Designing an antibody Fv against a Photorhabdus luminescens protein

A binder for this site had to accommodate a row of arginines, an aspartate and a small hydrophobic patch, all crowded onto neighboring helices and loops. The target was a protein, or possibly one domain of it, encoded in genome segment 13/17 of Photorhabdus luminescens subsp. laumondii TTO1. Nothing was measured: the structures were modelled, and each binding change came from a prediction model's assessment of the variant's interface.

Target sequence: MHISLPHWICEEDMQLFATRLKEAREARKMTQARLAELLNVDRRVYNRWERGASVPQLDAVVRIAQVLQSSLDSLVGLEPMTPPQIHNPRLQALVMQMDSLSDEDQQALIVLMDSLLKRSKMTQLLTS

Starting Fv: VH: EVKLHQSGAELVNPGASVKISCKAPGYTPTYYTIEWVKQRPGHGLEWIGEIVPANGETNYNEKFKDKATFTADTSSNTAYMQLSSLTSDDSAVYYCAKSYNGYWGQGTTVTVSS VL: DIELTQSPSSMYASLGERVTITCKASQDIEGFLNWFQQKPGKSPKTLIYHADKLADGVPSRFSGSGSGQDYSLIISSLEFEDMGIYYCLQLYANTGTFGGGTKLELK

Computed backbone of the complex, before any changes:
């Protein structure tokens, strides 16, 4: 006899978490293998999380949210899925400070960022 | 090379039970799996099953579900396998292995007297 | 249950020879296949995990490949110390199955 789930966790909740986990990983264009490596988790255990066959404990859920830059609420189904945030921590820190710049300097950054994004999109189209 | 440490050899009577320990020295990752493996003399390897110590999840080979029971004590980084109702067919070397990074125990020989 | 057919069951090979051992699963196992070496009287040693990842401390002459149902262990240039028995193990989902083993003997 096994009782592998507490009575307060149902299969529907496990499947919702599994779906949200898969969506968050795929939004980052990351393989299961890469995410399991970043989480320092056995790939077989991670695979069962994404299949809805088991659930991680809270510490692992927090770690997942940190690595994928997703909110806990979105992963567990309490809020809608949020778009990926900036994963480069140095870039994120700089972006948080940009509103303190003069209007002239902010405008220069907007032009630069827009130009770099257009170049990147152009490169992807030419190499695809 | 760091290896898993298993309890010592057992000589037991038919119908008895035995409990084999498997200790992972040092720091272990949060979510690893301990695989339990049987090898009779002159035979290949058989998968008995596994345990994830962090949450107690177990999976058993159907052949062994009424023979083996897995437990773990995360405070001591030790997994256990209990074998019940022993017969001569249970005489074998039993291994534990940590599937995350591939470490194996040294093996525990169980001999069931005839 | 997932069956795992390992071939060959035994073989002789010369030093420096390329050796290939195969393992075929009865269904897609998504790369959840490991390779082990066992020398007489010793515990098994992990060579390859998840189809193609070389385990720590294993010489680079060992490699693994495959996907779906078909997997191979390759020794690019056989050395004296490679004698022993080789096993594959599938660990798909909540199951596990060892192959029958391959005894590798040097000529």
């Amino acid at each position: 006899m096994h009782i592998s789930l507490p009575h307060w966790i149902c299969e529907e909740d496990m499947q919702l978490f599994a779906t949200r986990l898969k969506e968050a990983r795929e939004a980052r264009k990351m393989t299961q293998a890469r995410l399991a490596e970043l989480l320092n988790v056995d790939r077989r255990v991670y695979n069962r999380w994404e299949r809805g066959a088991s659930v991680p404990q809270l510490d692992a859920v927090v770690r997942i949210a940190q690595v994928l830059q997703s909110s806990l609420d979105s992963l567990v189904g309490l809020e809608p899925m949020t778009p990926p945030q900036i994963h480069n921590p140095r870039l994120q820190a700089l972006v948080m400070q940009m509103d303190s710049l003069s209007d002239e300097d902010q405008q220069a950054l907007i032009v630069l960022m827009d130009s770099l994004l257009k170049r990147s999109k152009m490169t992807q189209l030419l190499t695809s | 090379e760091v290896k898993l440490h298993q309890s010592g050899a057992e000589l037991v009577n038919p119908g008895a039970s035995v409990k084999i320990s498997c200790k992972a020295p040092g720091y272990t990752p949060t979510y690893y799996t301990i695989e339990w493996v049987k090898q009779r003399p002159g035979h290949g390897l058989e998968w008995i099953g596994e345990i994830v110590p962090a949450n107690g999840e177990t999976n058993y080979n159907e052949k062994f579900k009424d023979k083996a029971t897995f437990t773990a004590d995360t405070s001591s980084n030790t997994a256990y396998m209990q074998l019940s109702s022993l017969t001569s067919d249970d005489s074998a070397v039993y291994y534990c292995a940590k599937s995350y990074n591939g470490y194996w125990g040294q093996g525990t020989t169980v001999t069931v007297s005839s | 249950d997932i069956e795992l057919t390992q071939s060959p069951s035994s073989m002789y090979a010369s030093l420096g020879e390329r050796v290939t051992i195969t393992c075929k699963a009865s269904q897609d196992i998504e790369g959840f296949l490991n390779w082990f070496q066992q020398k007489p009287g010793k515990s098994p040693k992990t060579l390859i995990y998840h189809a193609d990842k070389l385990a720590d401390g294993v010489p680079s002459r060992f490699s693994g490949s495959g996907s779906g149902q078909d997997y191979s262990l390759i020794i690019s240039s056989l050395e004296f110390e490679d004698m022993g028995i080789y096993y594959c193990l599938q660990l798909y989902a909540n199951t596990g199955t060892f192959g029958g083993g391959t005894k590798l003997e040097l000529k």

Residues are numbered sequentially along each chain, without an antibody numbering scheme. Each design was made from and compared with the baseline, the best design up to that point.

Design 1. Heavy-chain P29K+Y31F+Y100F with light-chain F32A greatly decreased predicted affinity. No reliable complex emerged. Heavy-chain Tyr31 and Tyr100 had hydrogen-bonded to target Gln57 and Asn40, and light-chain Phe32 had lain against target Arg43, Arg44 and Asn47. Removing two hydroxyls and a ring while adding positive charge may have been too much.

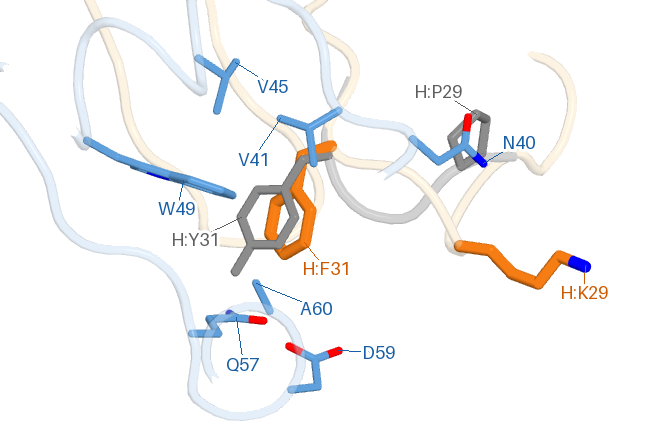
Heavy-chain Y31F and P29K near target Asn40, Val41, Trp49 and Gln57, with old side chains gray, new ones orange and target residues blue. Each close-up shows one of several predicted models, with close polar atoms joined by dashes; a bond that most other predictions lack is treated as absent in the text.

Design 2. Heavy-chain P29E+T30S+Y100E with light-chain Y92G strengthened predicted binding and became the baseline. Heavy-chain Ser30 hydrogen-bonded to the backbone of target Asn40, which threonine had only grazed. Heavy-chain Glu100 gave up tyrosine's contacts with target Asn40, Val41 and Asp42 and lay at the edge of Arg43 and Arg44. Backbone pairing and complementary charge plausibly outweighed the losses, including light-chain Tyr92's hydrogen bond to target Arg51.

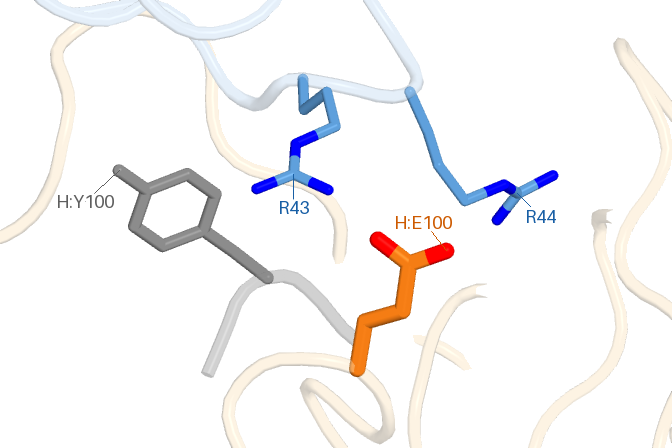
Heavy-chain Y100E near target Arg43 and Arg44, with the old binder laid onto the new pose.

Design 3. Heavy-chain N55D with light-chain G31L+F32Y+A51T was computed to be favorable and was carried forward. Heavy-chain Asp55 stayed against target Gln57. The light-chain ring at 32 shifted from target Asn47 to Arg43, while light-chain Leu31 and Thr51 made no lasting contact. An aromatic face suits arginine's flat guanidinium group, but no mutation could be credited individually.

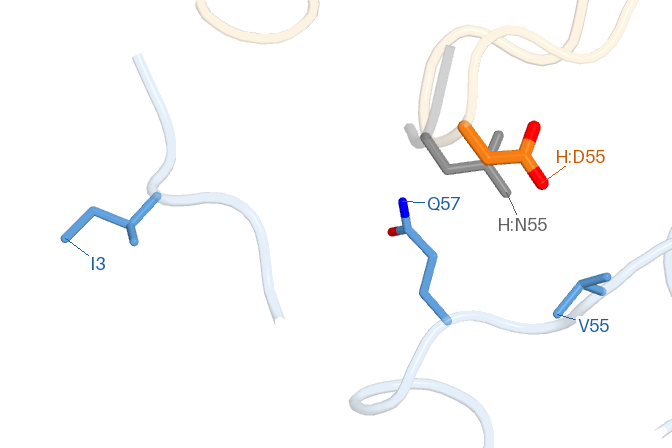
Heavy-chain N55D near target Ile3, Val55 and Gln57.

Design 4. With heavy-chain E50Y and light-chain N94Q, predicted affinity decreased. Heavy-chain Glu50 had formed salt bridges with target Arg44 and Arg48, whereas tyrosine only rested against Arg44. Light-chain residue 94 had been marginal, so the missing charge was the likelier cause.

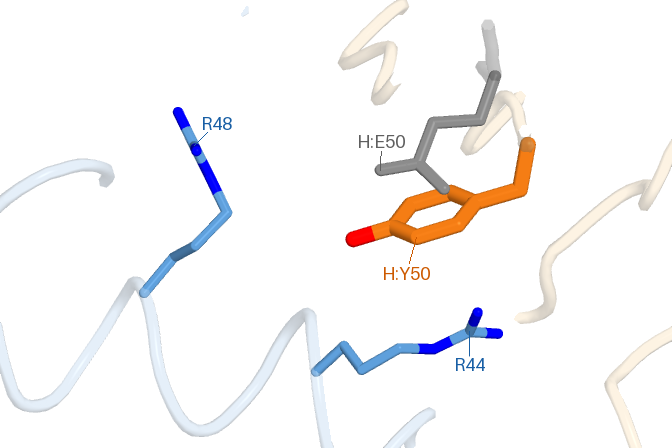
Heavy-chain E50Y beside target Arg44 and Arg48.

Design 5. Heavy-chain T28I with light-chain Y32F was predicted to diminish binding. Heavy-chain residue 28 only brushed target Asn40 in either form. Without its hydroxyl, the light-chain ring moved from target Arg43 to Arg44 and Asn47, and light-chain Leu91 lost a backbone hydrogen bond to Arg43. Tyrosine may have positioned this ring better.

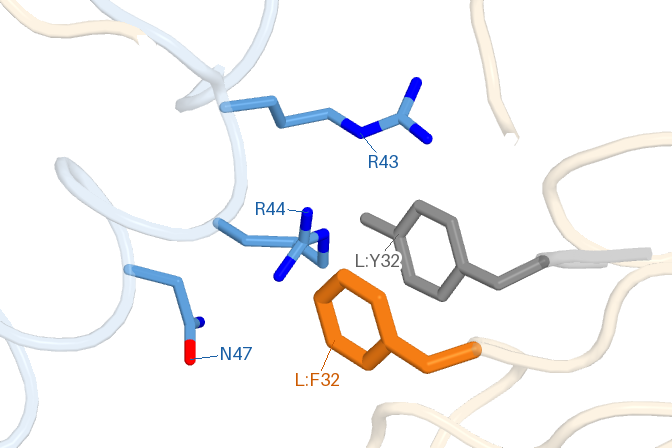
Light-chain Y32F among target Arg43, Arg44 and Asn47.

Design 6. Heavy-chain E29P+S99Q+E100I with light-chain T51A gave much weaker predicted binding. Heavy-chain Pro29 lost touch with target Asn40, and Gln99 merely approached target Asp42. Heavy-chain Glu100, which in this baseline formed a salt bridge with target Arg43, became an isoleucine lying against target Asn40 and Val41. That packing apparently could not replace the ion pair.

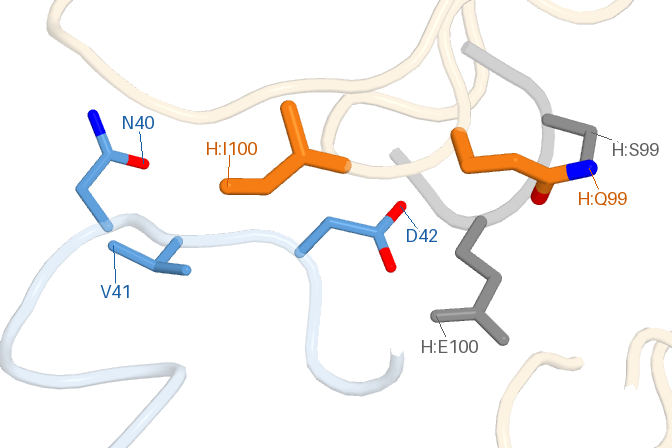
Heavy-chain E100I and S99Q near target Asn40, Val41 and Asp42, with the old binder laid onto the new pose.

Design 7. Heavy-chain T28I+S30V+Y31N with light-chain L91Y was computed to be strongly unfavorable. The binder could not be placed with confidence. Heavy-chain Tyr31 had covered target Val41, Val45, Trp49 and Ala60, a hydrophobic patch poorly matched to a small, polar asparagine. Valine also lacked the hydroxyl that heavy-chain Ser30 had offered target Asn40.

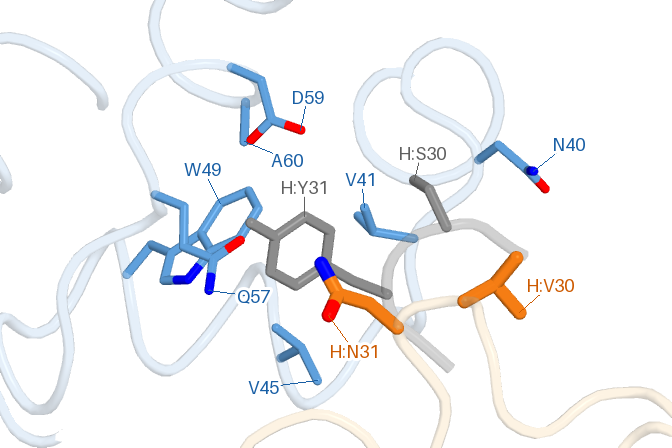
Heavy-chain Y31N and S30V near target Asn40, Val41, Val45 and Trp49.

Design 8. Heavy-chain V52I+E57R was expected to reduce affinity sharply. Heavy-chain Ile52 kept valine's contact with target Val45. Heavy-chain Arg57, however, lost glutamate's salt bridge to target Arg48 and only skimmed target Ser54 and Val55. Repulsion between the arginines was a plausible explanation.

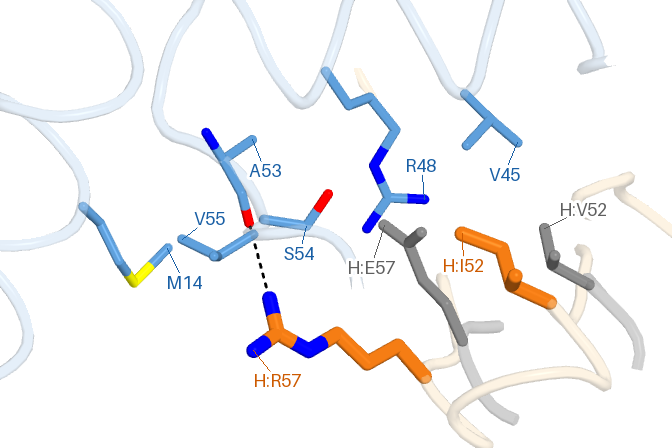
Heavy-chain E57R and V52I near target Val45, Arg48, Ser54 and Val55.

Design 9. Light-chain I29D+K53E was predicted to boost binding and became the baseline. Neither position had held the target before. Light-chain Glu53 now formed a salt bridge with target Arg43, displacing heavy-chain Glu100 as its partner, and heavy-chain Glu35 paired with target Arg44. Light-chain Asp29 made no steady contact, but the added negative charge probably suited this basic surface.

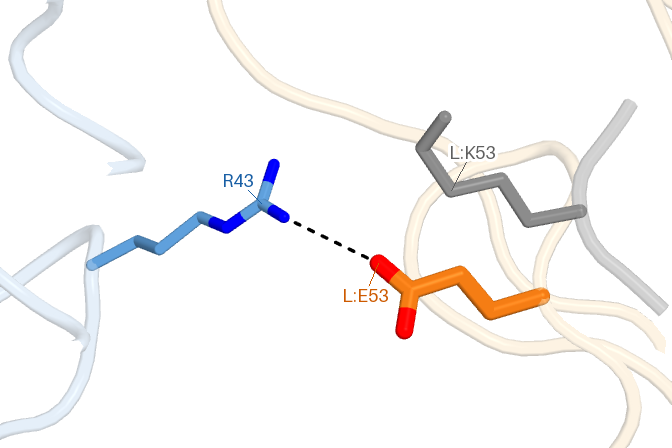
Light-chain K53E beside target Arg43.

Design 10. Predicted affinity fell steeply with heavy-chain E57D and light-chain L31G+Y32D+G92W. Heavy-chain Asp57 kept the salt bridge to target Arg48 but lost glutamate's packing against it and target Ile3. Light-chain Leu31 and Tyr32 had by now covered target Arg43, Arg44 and Asn47, and neither replacement held any of them. Charge alone seemed a poor substitute for shape.

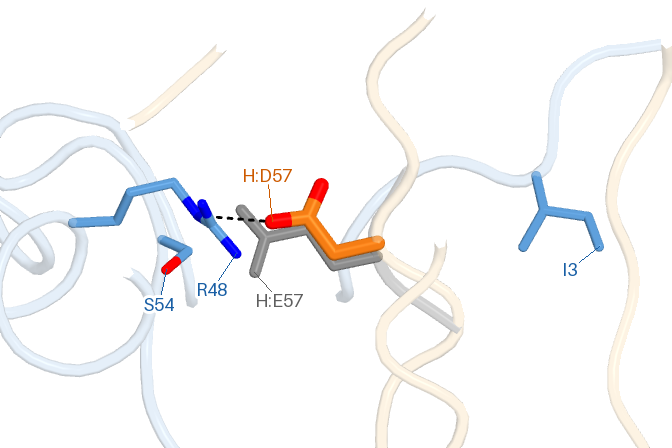
Heavy-chain E57D near target Ile3, Arg48 and Ser54.

Design 11. Heavy-chain Y31L+T33V+V52I with light-chain H50N left predicted binding far weaker. No dependable pose was found. Leucine could not reproduce heavy-chain Tyr31's hydrogen bonds to target Gln57 and Asp59, nor valine that of heavy-chain Thr33 to target Asp42. Light-chain His50's hold on target Arg43 was also at stake, so the cause remained unresolved.

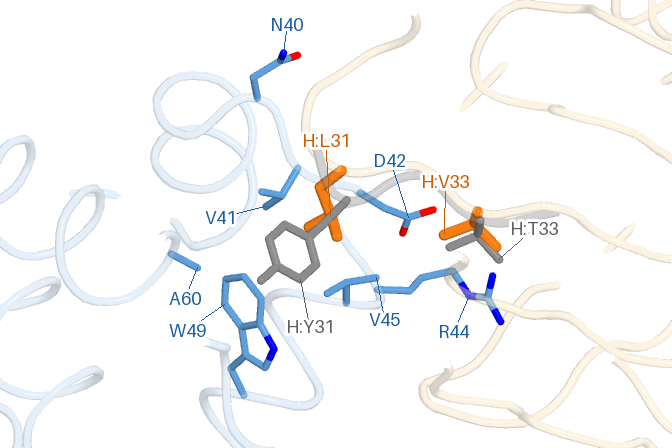
Heavy-chain Y31L and T33V near target Val41, Asp42 and Trp49, with the variant laid onto the earlier design's pose.

Design 12. Heavy-chain S99Q alone increased predicted affinity and was retained. Serine had grazed target Asp42 and Arg44, and glutamine made no persistent contact, so direct contacts did not explain the gain. Target Arg43 switched its salt bridge from light-chain Glu53 back to heavy-chain Glu100, suggesting an indirect effect on the loop. The other mutations in design 6 may have masked this benefit.

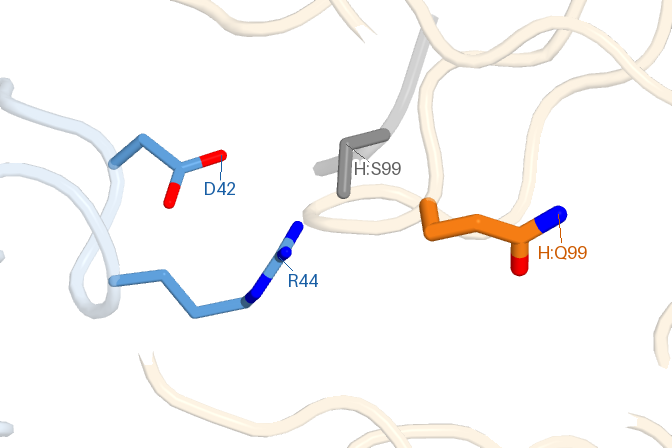
Heavy-chain S99Q near target Asp42 and Arg44.

Design 13. Light-chain L91W was computed to be unfavorable. Both side chains lay against target Arg44, and light-chain Glu53 even regained its salt bridge to target Arg43. The contacts did not account for the decline, though the larger ring may have fitted less well.

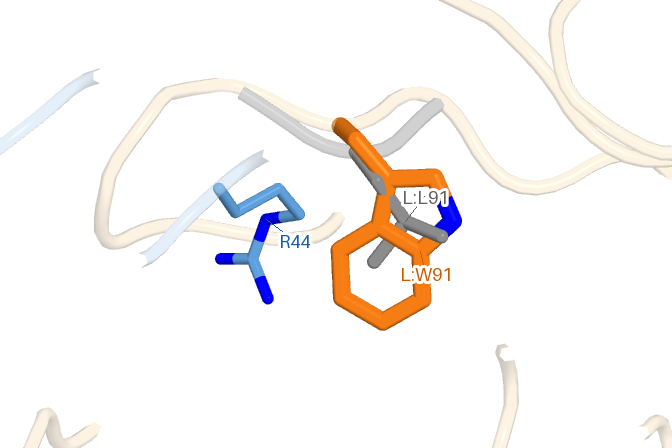
Light-chain L91W beside target Arg44.

Design 14. Heavy-chain T58L+E100K with light-chain H50R+T95D was predicted to diminish binding severely. Heavy-chain Glu100 and light-chain His50 had both engaged target Arg43, and neither positively charged replacement did, consistent with repulsion. A new backbone hydrogen bond from heavy-chain Leu58 to target His2 did not compensate.

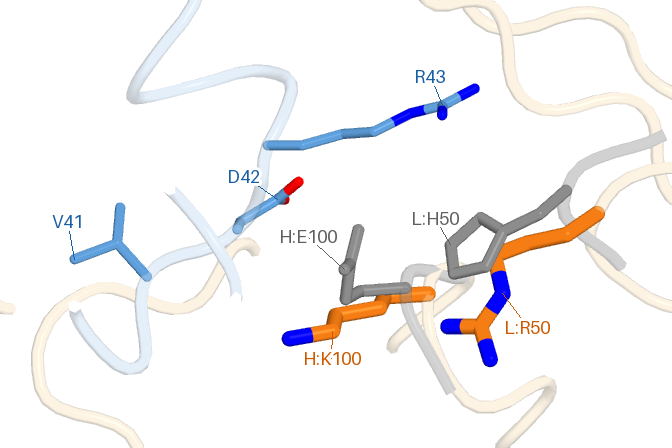
Heavy-chain E100K and light-chain H50R near target Val41, Asp42 and Arg43.

Design 15. Heavy-chain Y31F+D55H+E100D with light-chain Y32A caused a large decrease in predicted affinity. Heavy-chain Phe31 kept part of the hydrophobic patch but lost the hydrogen bonds to target Gln57 and Asp59, while heavy-chain His55 stayed against Gln57. The shorter heavy-chain Asp100 missed target Arg43 yet remained near the like-charged Asp42. Light-chain Ala32 left target Arg43 and Arg44 without their ring. Any of these losses could have contributed.

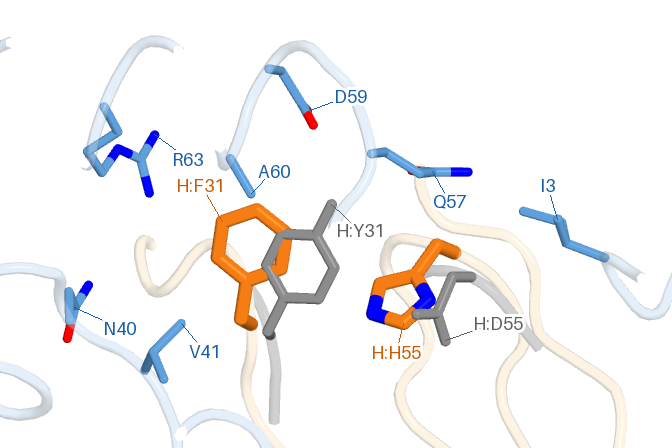
Heavy-chain Y31F and D55H near target Val41, Gln57, Asp59 and Ala60.

Design 16. For heavy-chain Y31L+G56K with light-chain L31I+L91Y, predicted binding was much weaker. Heavy-chain Leu31 still met target Val41, Val45 and Trp49, but no longer Gln57, Asp59 or Ala60. Light-chain Ile31 let go of target Arg44 and Asn47, and heavy-chain Glu35 lost its salt bridge to Arg44. Hydrophobic contact alone seemed insufficient at heavy-chain position 31.

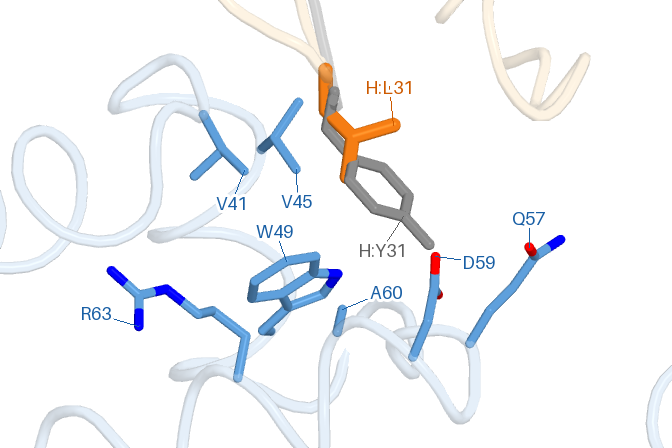
Heavy-chain Y31L near target Val41, Val45, Trp49, Gln57 and Asp59.

Design 17. Heavy-chain Y31A with light-chain T95N was expected to reduce affinity. Heavy-chain Ala31 kept only the contact with target Val41 and the backbone hydrogen bond to target Asp42. Light-chain residue 95 stayed peripheral, which pointed to the missing tyrosine. The milder decline suggested that companion mutations had deepened the earlier losses involving this tyrosine.

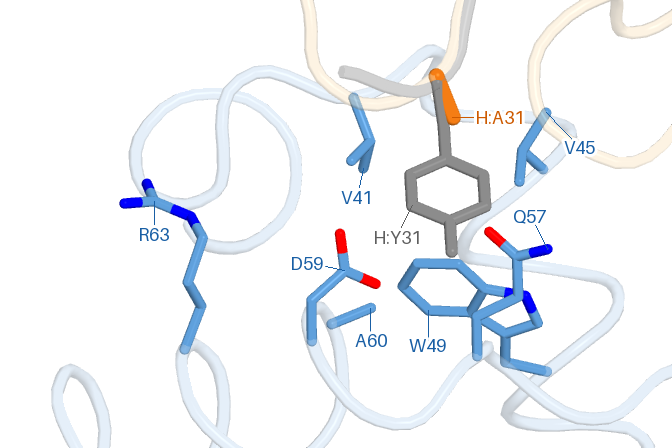
Heavy-chain Y31A near target Val41, Val45, Trp49 and Ala60.

Design 12 was the best overall, with a confidently modelled interface and far stronger predicted binding than the start. It carried heavy-chain P29E+T30S+N55D+S99Q+Y100E and light-chain I29D+G31L+F32Y+A51T+K53E+Y92G.

Final Fv: VH: EVKLHQSGAELVNPGASVKISCKAPGYTESYYTIEWVKQRPGHGLEWIGEIVPADGETNYNEKFKDKATFTADTSSNTAYMQLSSLTSDDSAVYYCAKQENGYWGQGTTVTVSS VL: DIELTQSPSSMYASLGERVTITCKASQDDELYLNWFQQKPGKSPKTLIYHTDELADGVPSRFSGSGSGQDYSLIISSLEFEDMGIYYCLQLGANTGTFGGGTKLELK

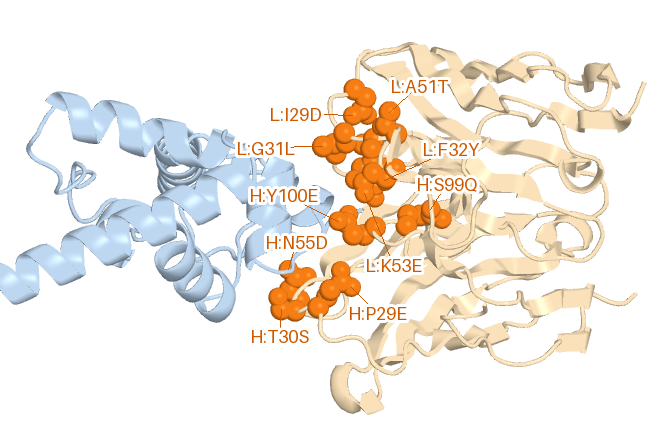
The final complex, with the target pale blue, the binder pale orange and side chains that differ from the start as orange spheres.

The predictions favored a tyrosine at heavy-chain 31, covering target Val41, Val45, Trp49 and Ala60 while hydrogen-bonding to Gln57 and Asp59. Beside it, small hydroxyl side chains at heavy-chain 30 and 33 suited target Asn40 and Asp42. Target Arg43, Arg44 and Arg48 were best met by glutamates at heavy-chain 35, 50, 57 and 100, with light-chain Glu53 nearby and light-chain Leu31, Tyr32, His50 and Leu91 supplying close packing. Glutamine was preferred to serine at heavy-chain 99.

The predictions disfavored replacing heavy-chain Tyr31, introducing positive charge opposite the arginines, shortening glutamates to aspartate, removing the ring at light-chain 32 and enlarging light-chain Leu91. Only S99Q and L91W were tested alone, so the remaining preferences were inferences from combined mutations.